# Fitting a minibinder to a mixed helical surface on a DUF4760 protein

The site on this target, a DUF4760 domain-containing protein from Alteromonadales, posed a problem of mixed chemistry. Its largely helical surface placed aromatic and aliphatic side chains among amides, hydroxyls and charges of both signs. A binder had to cover the greasy parts while offering partners to any polar groups it shielded from water.

Target sequence: MTKFEIAITTLFTGFVIGQTTDFIKYKWQISRQKKALKSEIKSIQSDFSEKAERIKQVASELTRFHIGFSVPGKISTHIFEKCYPEVAPYLSENERKSIITIYNHVQHFNDEVAKEDRTTLEQAQRSLVKMYSQVVFGYDTASHFLENGGDKLFLQETDKIDRINDEIQKFANSWLL

Starting binder, 72 residues: MTKREELEELLAIIRAEDNPYLDGFFDAVMDIADDEKTAEEALRFFRKRLEAGKLSLSKETVERLRAKIEAN

Here is the predicted structure of the unmutated complex.
Amino acid sequence: MTKFEIAITTLFTGFVIGQTTDFIKYKWQISRQKKALKSEIKSIQSDFSEKAERIKQVASELTRFHIGFSVPGKISTHIFEKCYPEVAPYLSENERKSIITIYNHVQHFNDEVAKEDRTTLEQAQRSLVKMYSQVVFGYDTASHFLENGGDKLFLQETDKIDRINDEIQKFANSWLL
Amino acid sequence: MTKREELEELLAIIRAEDNPYLDGFFDAVMDIADDEKTAEEALRFFRKRLEAGKLSLSKETVERLRAKIEAN
């Protein structure tokens, strides 16, 4: 009786401690993956800013001097590809929407970079406007997410969206035929 | 019809005009509007921009969009 009860209690206690430890390690791993993802979004925010400036430079050189240009480099998404599936169940709805929107802007930018249909001046200028639209919107979406932690969607920032659309339209008017 | 499907129909009308400077905006709208509540918010925002003339669309396209919105 007493010896048997001690043995069962010891085994049960050991099992509970082990499961609690594994759960804590798992939660810690998810926390680290969220941090890595946020760090990549910070890097992407910086990349969007640099791409926007590069696109403006290239548009000016292409239009003014008819000089060939280097297509901007792609933006990396390795942490998203590796970590997002594990992290997604532990994100709020607004966090998921915000993160997906940021990475979709990256994907649309990278897809436009990968196109090979820039053989005329007009095609190159249109491609640069498409790239600029993605990187400018991507920058502000990433900035909003990083500042608000995904509590609010960027779509709700109607005045900021109007200013961004006006900026992108001004860019297009400067460089499209 | 869902509000998302309504947005997709409106976007199809706009894409026929081929306005590359609006790509980022429309992609962001569709990414966020994945449930009925946010799709309805996006439709209200879109209608407001359309009525204010801030989308820089041709008169024909604006009329087609207004007709489509009223039909829904």

All structures and outcomes described here were computed, and none was measured in an experiment.

In the starting model, the binder's second helix ran across the site, with Pro20 against target Val129, and Phe25 and Ala28 against target Phe137. From the third helix, Phe45 and Arg49 reached target Ile161 and Asp162, respectively. Each design added mutations to the best binder so far, called the reference, and was compared with it.

## Design 1: L22N, T38S, K54E

These mutations were expected to hurt badly, and the start remained the reference. Binder Thr38 had hydrogen-bonded to target Lys97, while Leu22 and Lys54 only grazed target Ser133 and Asp162, respectively. The variant could not be placed reliably, leaving its contacts unknown. A glutamate near Asp162 might have been repelled, but no single mutation could be blamed.

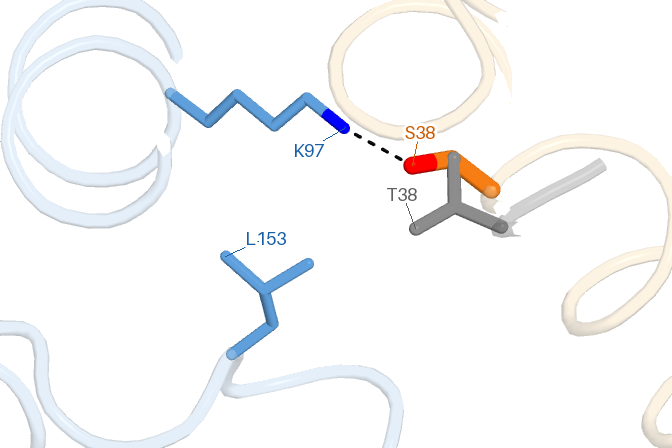
T38S is shown near target Lys97 and Leu153, with the old side chain in gray, the new one in orange and target residues in blue. In every panel, a dashed line is a polar contact in that particular model; only those that persist from model to model count as bonds in the text.

## Design 2: L22Y, F25K, I32L, F45W

This set was also expected to hurt severely and was dropped. Binder Phe25 had rested against target Phe137, Ile161 and Asn165, Ile32 against Leu155, and Phe45 against Thr158 and Ile161. No dependable complex emerged. Putting a charged lysine into the hydrophobic patch was a plausible cause, though untested alone.

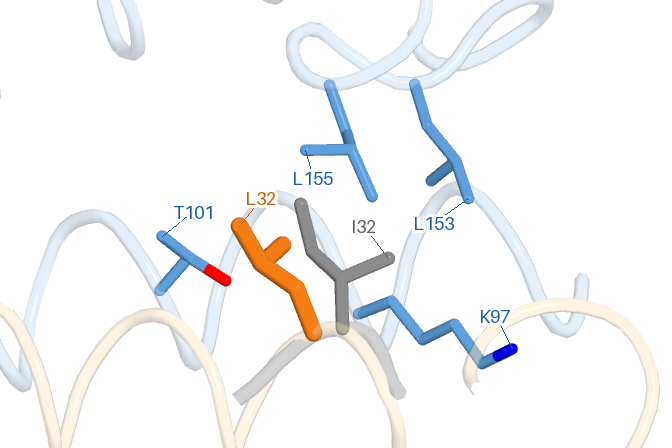
I32L is shown with target Lys97, Thr101, Leu153 and Leu155, with the variant laid onto the reference pose.

## Design 3: P20I, Y21F, D23R

A large loss was predicted, so the reference stood. Binder Pro20 had nestled among target Arg126, Val129 and Lys130, and Tyr21 had lain along Ile168, Gln169 and Ala172. Binder Asp23 had only brushed the target around Lys130, where arginine would bring like charges together. The variant's placement was too uncertain to check that inference.

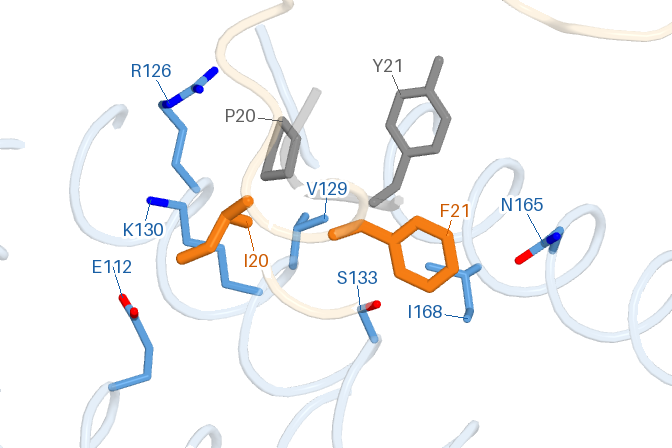
Y21F and P20I are overlaid on the reference pose, near target Arg126, Val129, Lys130, Ser133 and Ile168.

## Design 4: P20W, R49K, S56Y

The combination was expected to hurt greatly and was set aside. It replaced the compact binder Pro20 with a bulky indole, shortened the side chain paired with target Asp162, and put a ring where Ser56 had hydrogen-bonded to target Gln169. Crowding was conceivable, but the model offered no trustworthy arrangement to inspect.

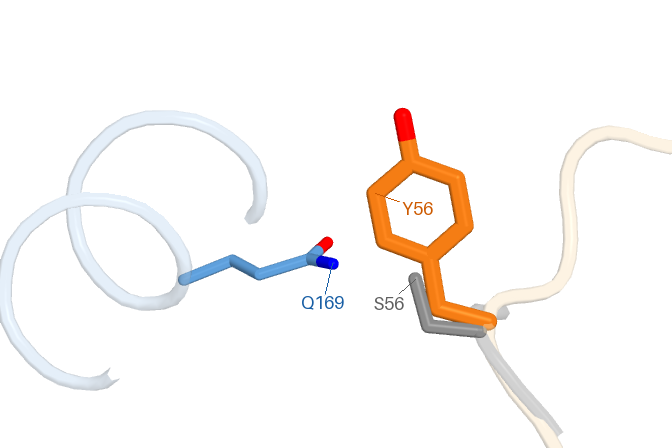
S56Y is shown beside target Gln169, with the variant superimposed on the reference pose.

## Design 5: P20E, D23I, F25L

These mutations were expected to hurt heavily, again leaving the start as the reference. They removed both the proline against target Val129 and the aromatic ring against target Phe137, and the binding geometry became uncertain. Every design replacing binder Pro20 had now fared poorly, although always with other mutations present.

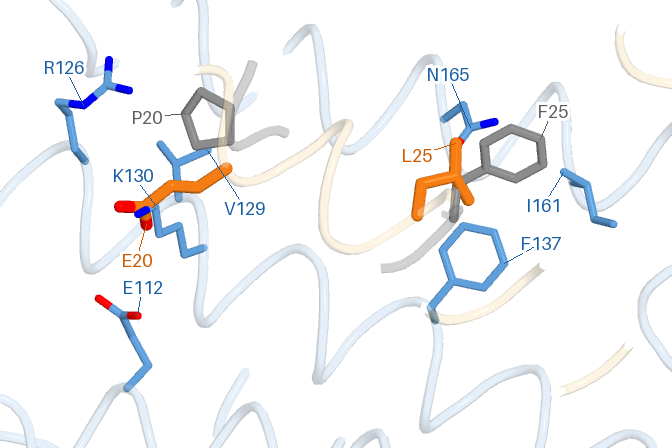
F25L and P20E are laid onto the reference pose, with target Arg126, Val129, Lys130, Phe137, Ile161 and Asn165.

## Design 6: I32Q, F45Y, S56K

This trio was expected to help greatly, and it became the reference. Binder Gln32 kept the isoleucine's contact with target Leu155, reached Leu153, and added hydrogen bonds to Thr101 and the Leu155 backbone. Binder Tyr45 still covered target Thr158 and Ile161 while gaining hydrogen bonds to Asp162 and Asn165. Lys56 lay against target Gln169 without the serine's hydrogen bond, and binder Arg49 gained a salt bridge to target Asp166.

Gln32 and Tyr45 seemed to suit the mixed surface by preserving nonpolar contact while supplying polar partners, but the credit belonged to the set.

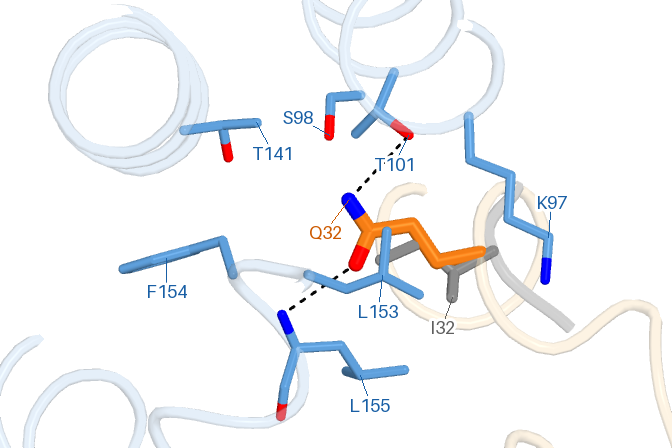
I32Q is shown among target Lys97, Thr101, Leu153, Phe154 and Leu155.

## Design 7: E41R

This charge reversal was expected to make little difference and was not kept. Binder Glu41 had hydrogen-bonded to target Gln156, whereas arginine simply leaned against it. With small contact shifts elsewhere and a neutral partner here, the position appeared indifferent to the sign of its charge.

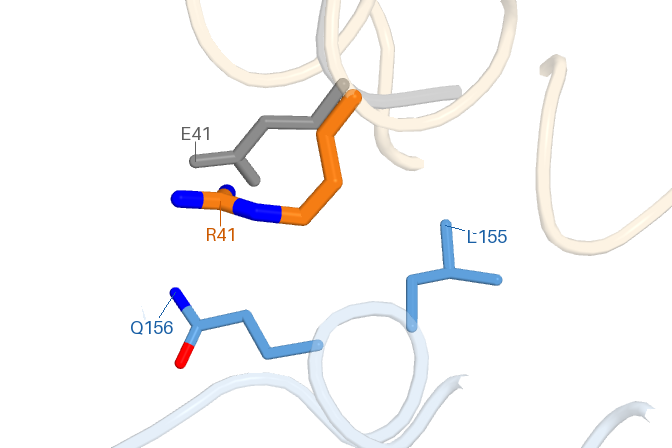
E41R is shown beside target Leu155 and Gln156.

## Design 8: R49K

The predicted effect was about neutral, and arginine stayed. Binder Arg49 had formed salt bridges with target Asp162 and Asp166 and touched Asn165, while lysine retained only the Asp162 bridge. Binder Lys54 also lost its bridge to Asp162. A positive charge at position 49 apparently sufficed even with fewer partners.

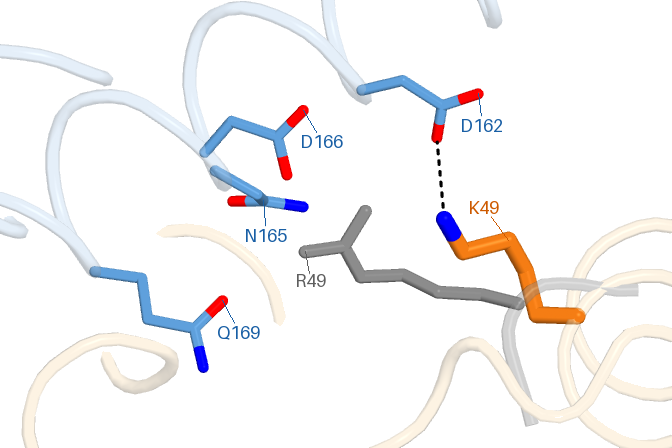
R49K is shown with target Asp162, Asn165, Asp166 and Gln169.

## Design 9: L22F, G24S, K56R

Together these were expected to hurt substantially, and none was carried forward. Binder Gly24 had met target Ser133 through its backbone. Serine added hydrogen bonds there and pressed against Ser133, Gln134 and Phe137. Binder Phe22 only skimmed target Gln169, and Arg56 gained a hydrogen bond to target Asn173.

However, binder Tyr21 lost its backbone hydrogen bond to Ser133, and Lys54 its bridge to Asp162. A side chain at position 24 may have disturbed the helix's close approach, though G24S was not isolated.

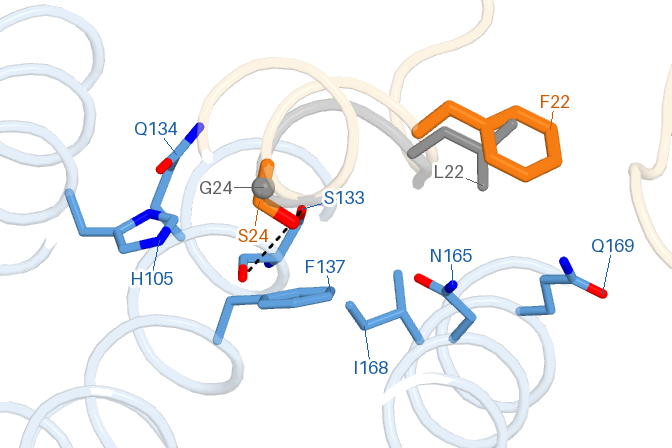
G24S and L22F are shown near target Ser133, Gln134, Phe137, Asn165 and Gln169.

## Design 10: F25W

F25W was expected to help and joined the reference. Binder Trp25 stayed against target Phe137 and Asn165 but gave up the phenylalanine's contact with Ile161. Binder Asp31 also lost packing with target Asn104, and Gln32 its backbone hydrogen bond to target Lys97. The broader ring may have covered Phe137 better, but the contacts alone did not explain the gain.

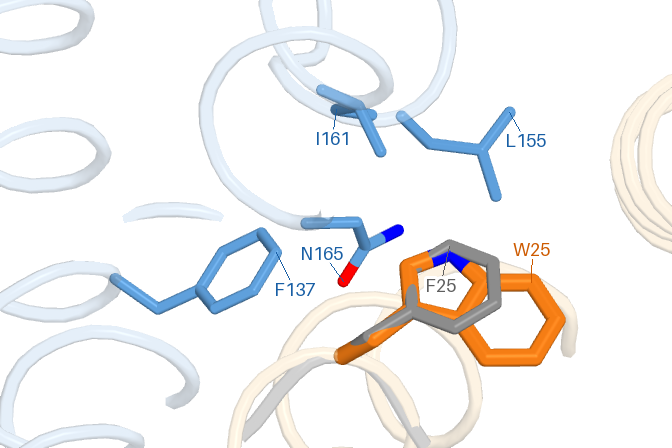
F25W is shown with target Phe137, Leu155, Ile161 and Asn165.

## Design 11: A28K

This mutation was expected to hurt sharply, so alanine was retained. Binder Ala28 had sat against target Phe137. Lysine extended to Phe154 and Leu155 as well, and hydrogen-bonded to His105 and Thr141. The likely cost was confining a long, charged side chain in a partly hydrophobic pocket without a salt bridge, which the added contacts could not repay.

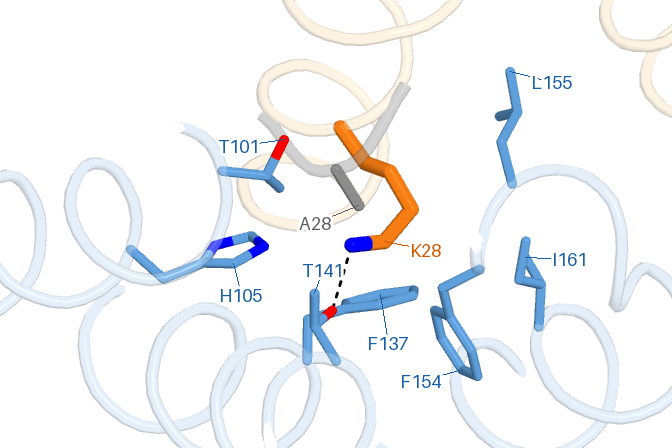
A28K is shown among target His105, Phe137, Thr141, Phe154 and Leu155.

## Design 12: D27N

D27N was expected to neither help nor hurt, and the reference was unchanged. Binder Asp27 had hydrogen-bonded to target His108 and Gln134. Asparagine kept the bond and packing with His108 but released Gln134, suggesting that neither the negative charge nor the Gln134 bond was essential.

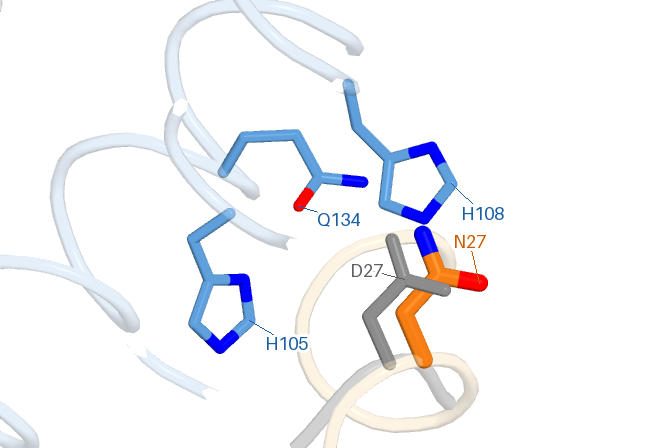
D27N is shown beside target His105, His108 and Gln134.

## Design 13: K54E

On its own, K54E was expected to hurt, and lysine was kept. In the reference, binder Lys54 formed salt bridges with target Asp162 and Asp166. Glutamate lost both and showed only a backbone hydrogen bond to target Gln169. Replacing attraction with repulsion at this acidic patch was the probable explanation.

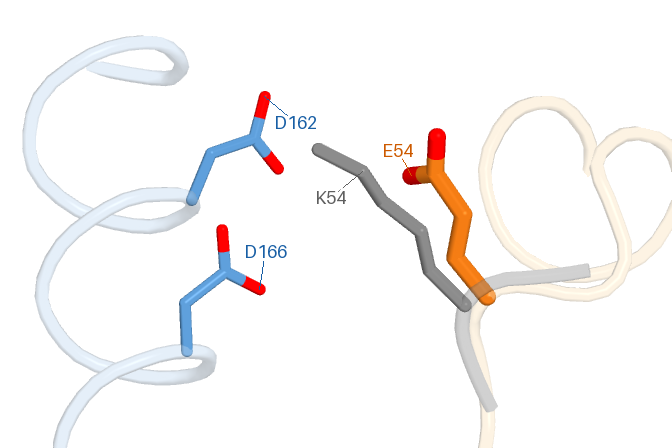
K54E is shown near target Asp162 and Asp166.

## Design 14: K54R

Little change was predicted, so lysine again remained. Binder Arg54 preserved the bridges to target Asp162 and Asp166 and added a backbone hydrogen bond to Gln169, while binder Tyr21 lost its own bond to Gln169. Taken with K54E, this suggested that positive charge mattered more than which basic residue supplied it.

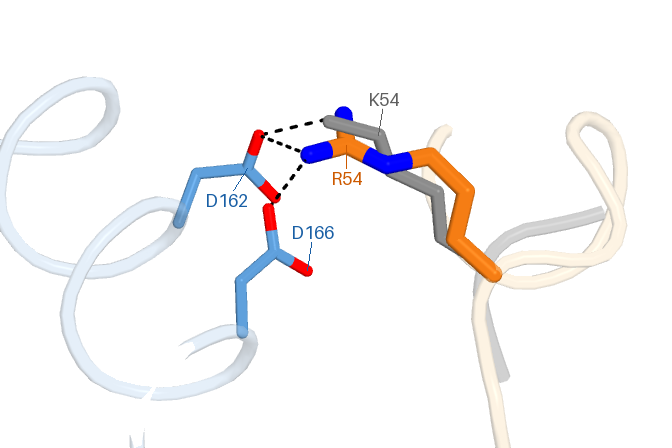
K54R is shown with target Asp162 and Asp166.

## Design 15: D27N, A28T, V62I, R64E

This set was expected to help and became the reference. Binder Thr28 exchanged the alanine's contact with target Phe137 for a hydrogen bond to His105. Asn27 still lay against target His108 but lost the aspartate's hydrogen bonds. Binder Asp31 regained packing with target Asn104, and Gln32 settled against target Thr101. Positions 62 and 64, in the fourth helix, made no persistent target contact before or after.

Since D27N alone had been neutral, Thr28 was a plausible contributor, reaching His105 without lysine's length or charge. Indirect effects of the fourth-helix mutations could not be excluded.

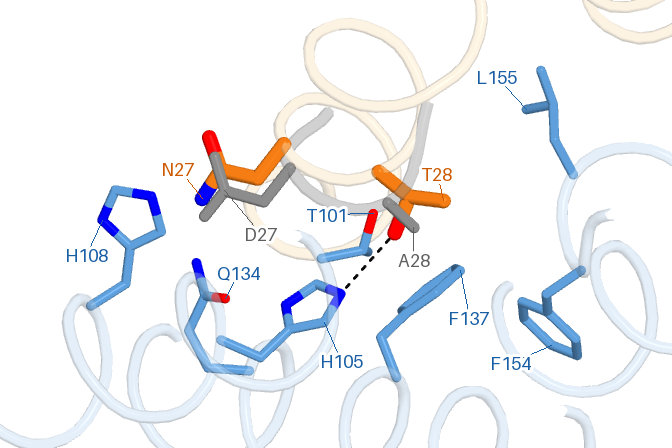
D27N and A28T are shown with target Thr101, His105, His108, Gln134 and Phe137.

## The resulting binder

Design 15 was the best overall, carrying F25W, D27N, A28T, I32Q, F45Y, S56K, V62I and R64E. Its interface was modelled with confidence, and it was predicted to be a large improvement on the start.

Final sequence: MTKREELEELLAIIRAEDNPYLDGWFNTVMDQADDEKTAEEALRYFRKRLEAGKLKLSKETIEELRAKIEAN

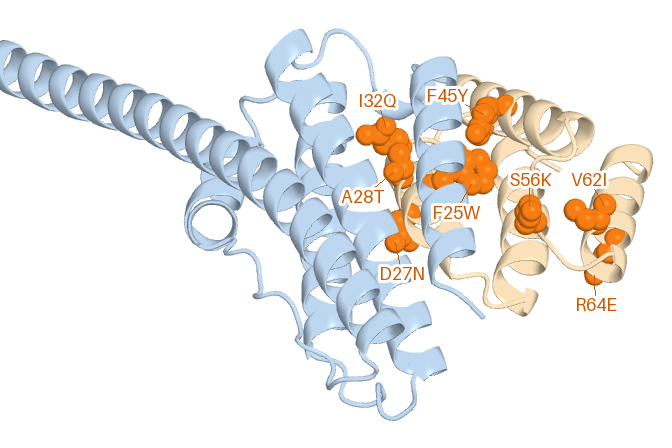
The whole final complex is shown with the target in pale blue, the binder in pale orange and side chains differing from the start as orange spheres.

## What the target asked of a binder

The predictions favored a large aromatic at binder position 25 against target Phe137, with tryptophan ahead of phenylalanine. They also favored a positive charge at 54 facing target Asp162 and Asp166, where lysine and arginine served equally, as they did at 49.

Neutral side chains able to hydrogen-bond were favored around the hydrophobic patch, though only in combinations: glutamine at 32 for target Thr101 and Leu155, tyrosine at 45 for Ile161, Asp162 and Asn165, and threonine at 28 for His105. Binder Pro20, Tyr21 and Gly24 held the helix against the target around Val129 and Ser133 and looked worth preserving, although none was varied alone. Positions 27 and 41 tolerated the substitutions tried.

The clearest things to avoid were lysine at 28 and glutamate at 54, with weaker evidence against a nonaromatic residue at 25 or any side chain at 24. Extra contacts did not reliably improve the predictions, which instead favored side chains whose size and charge matched their surroundings.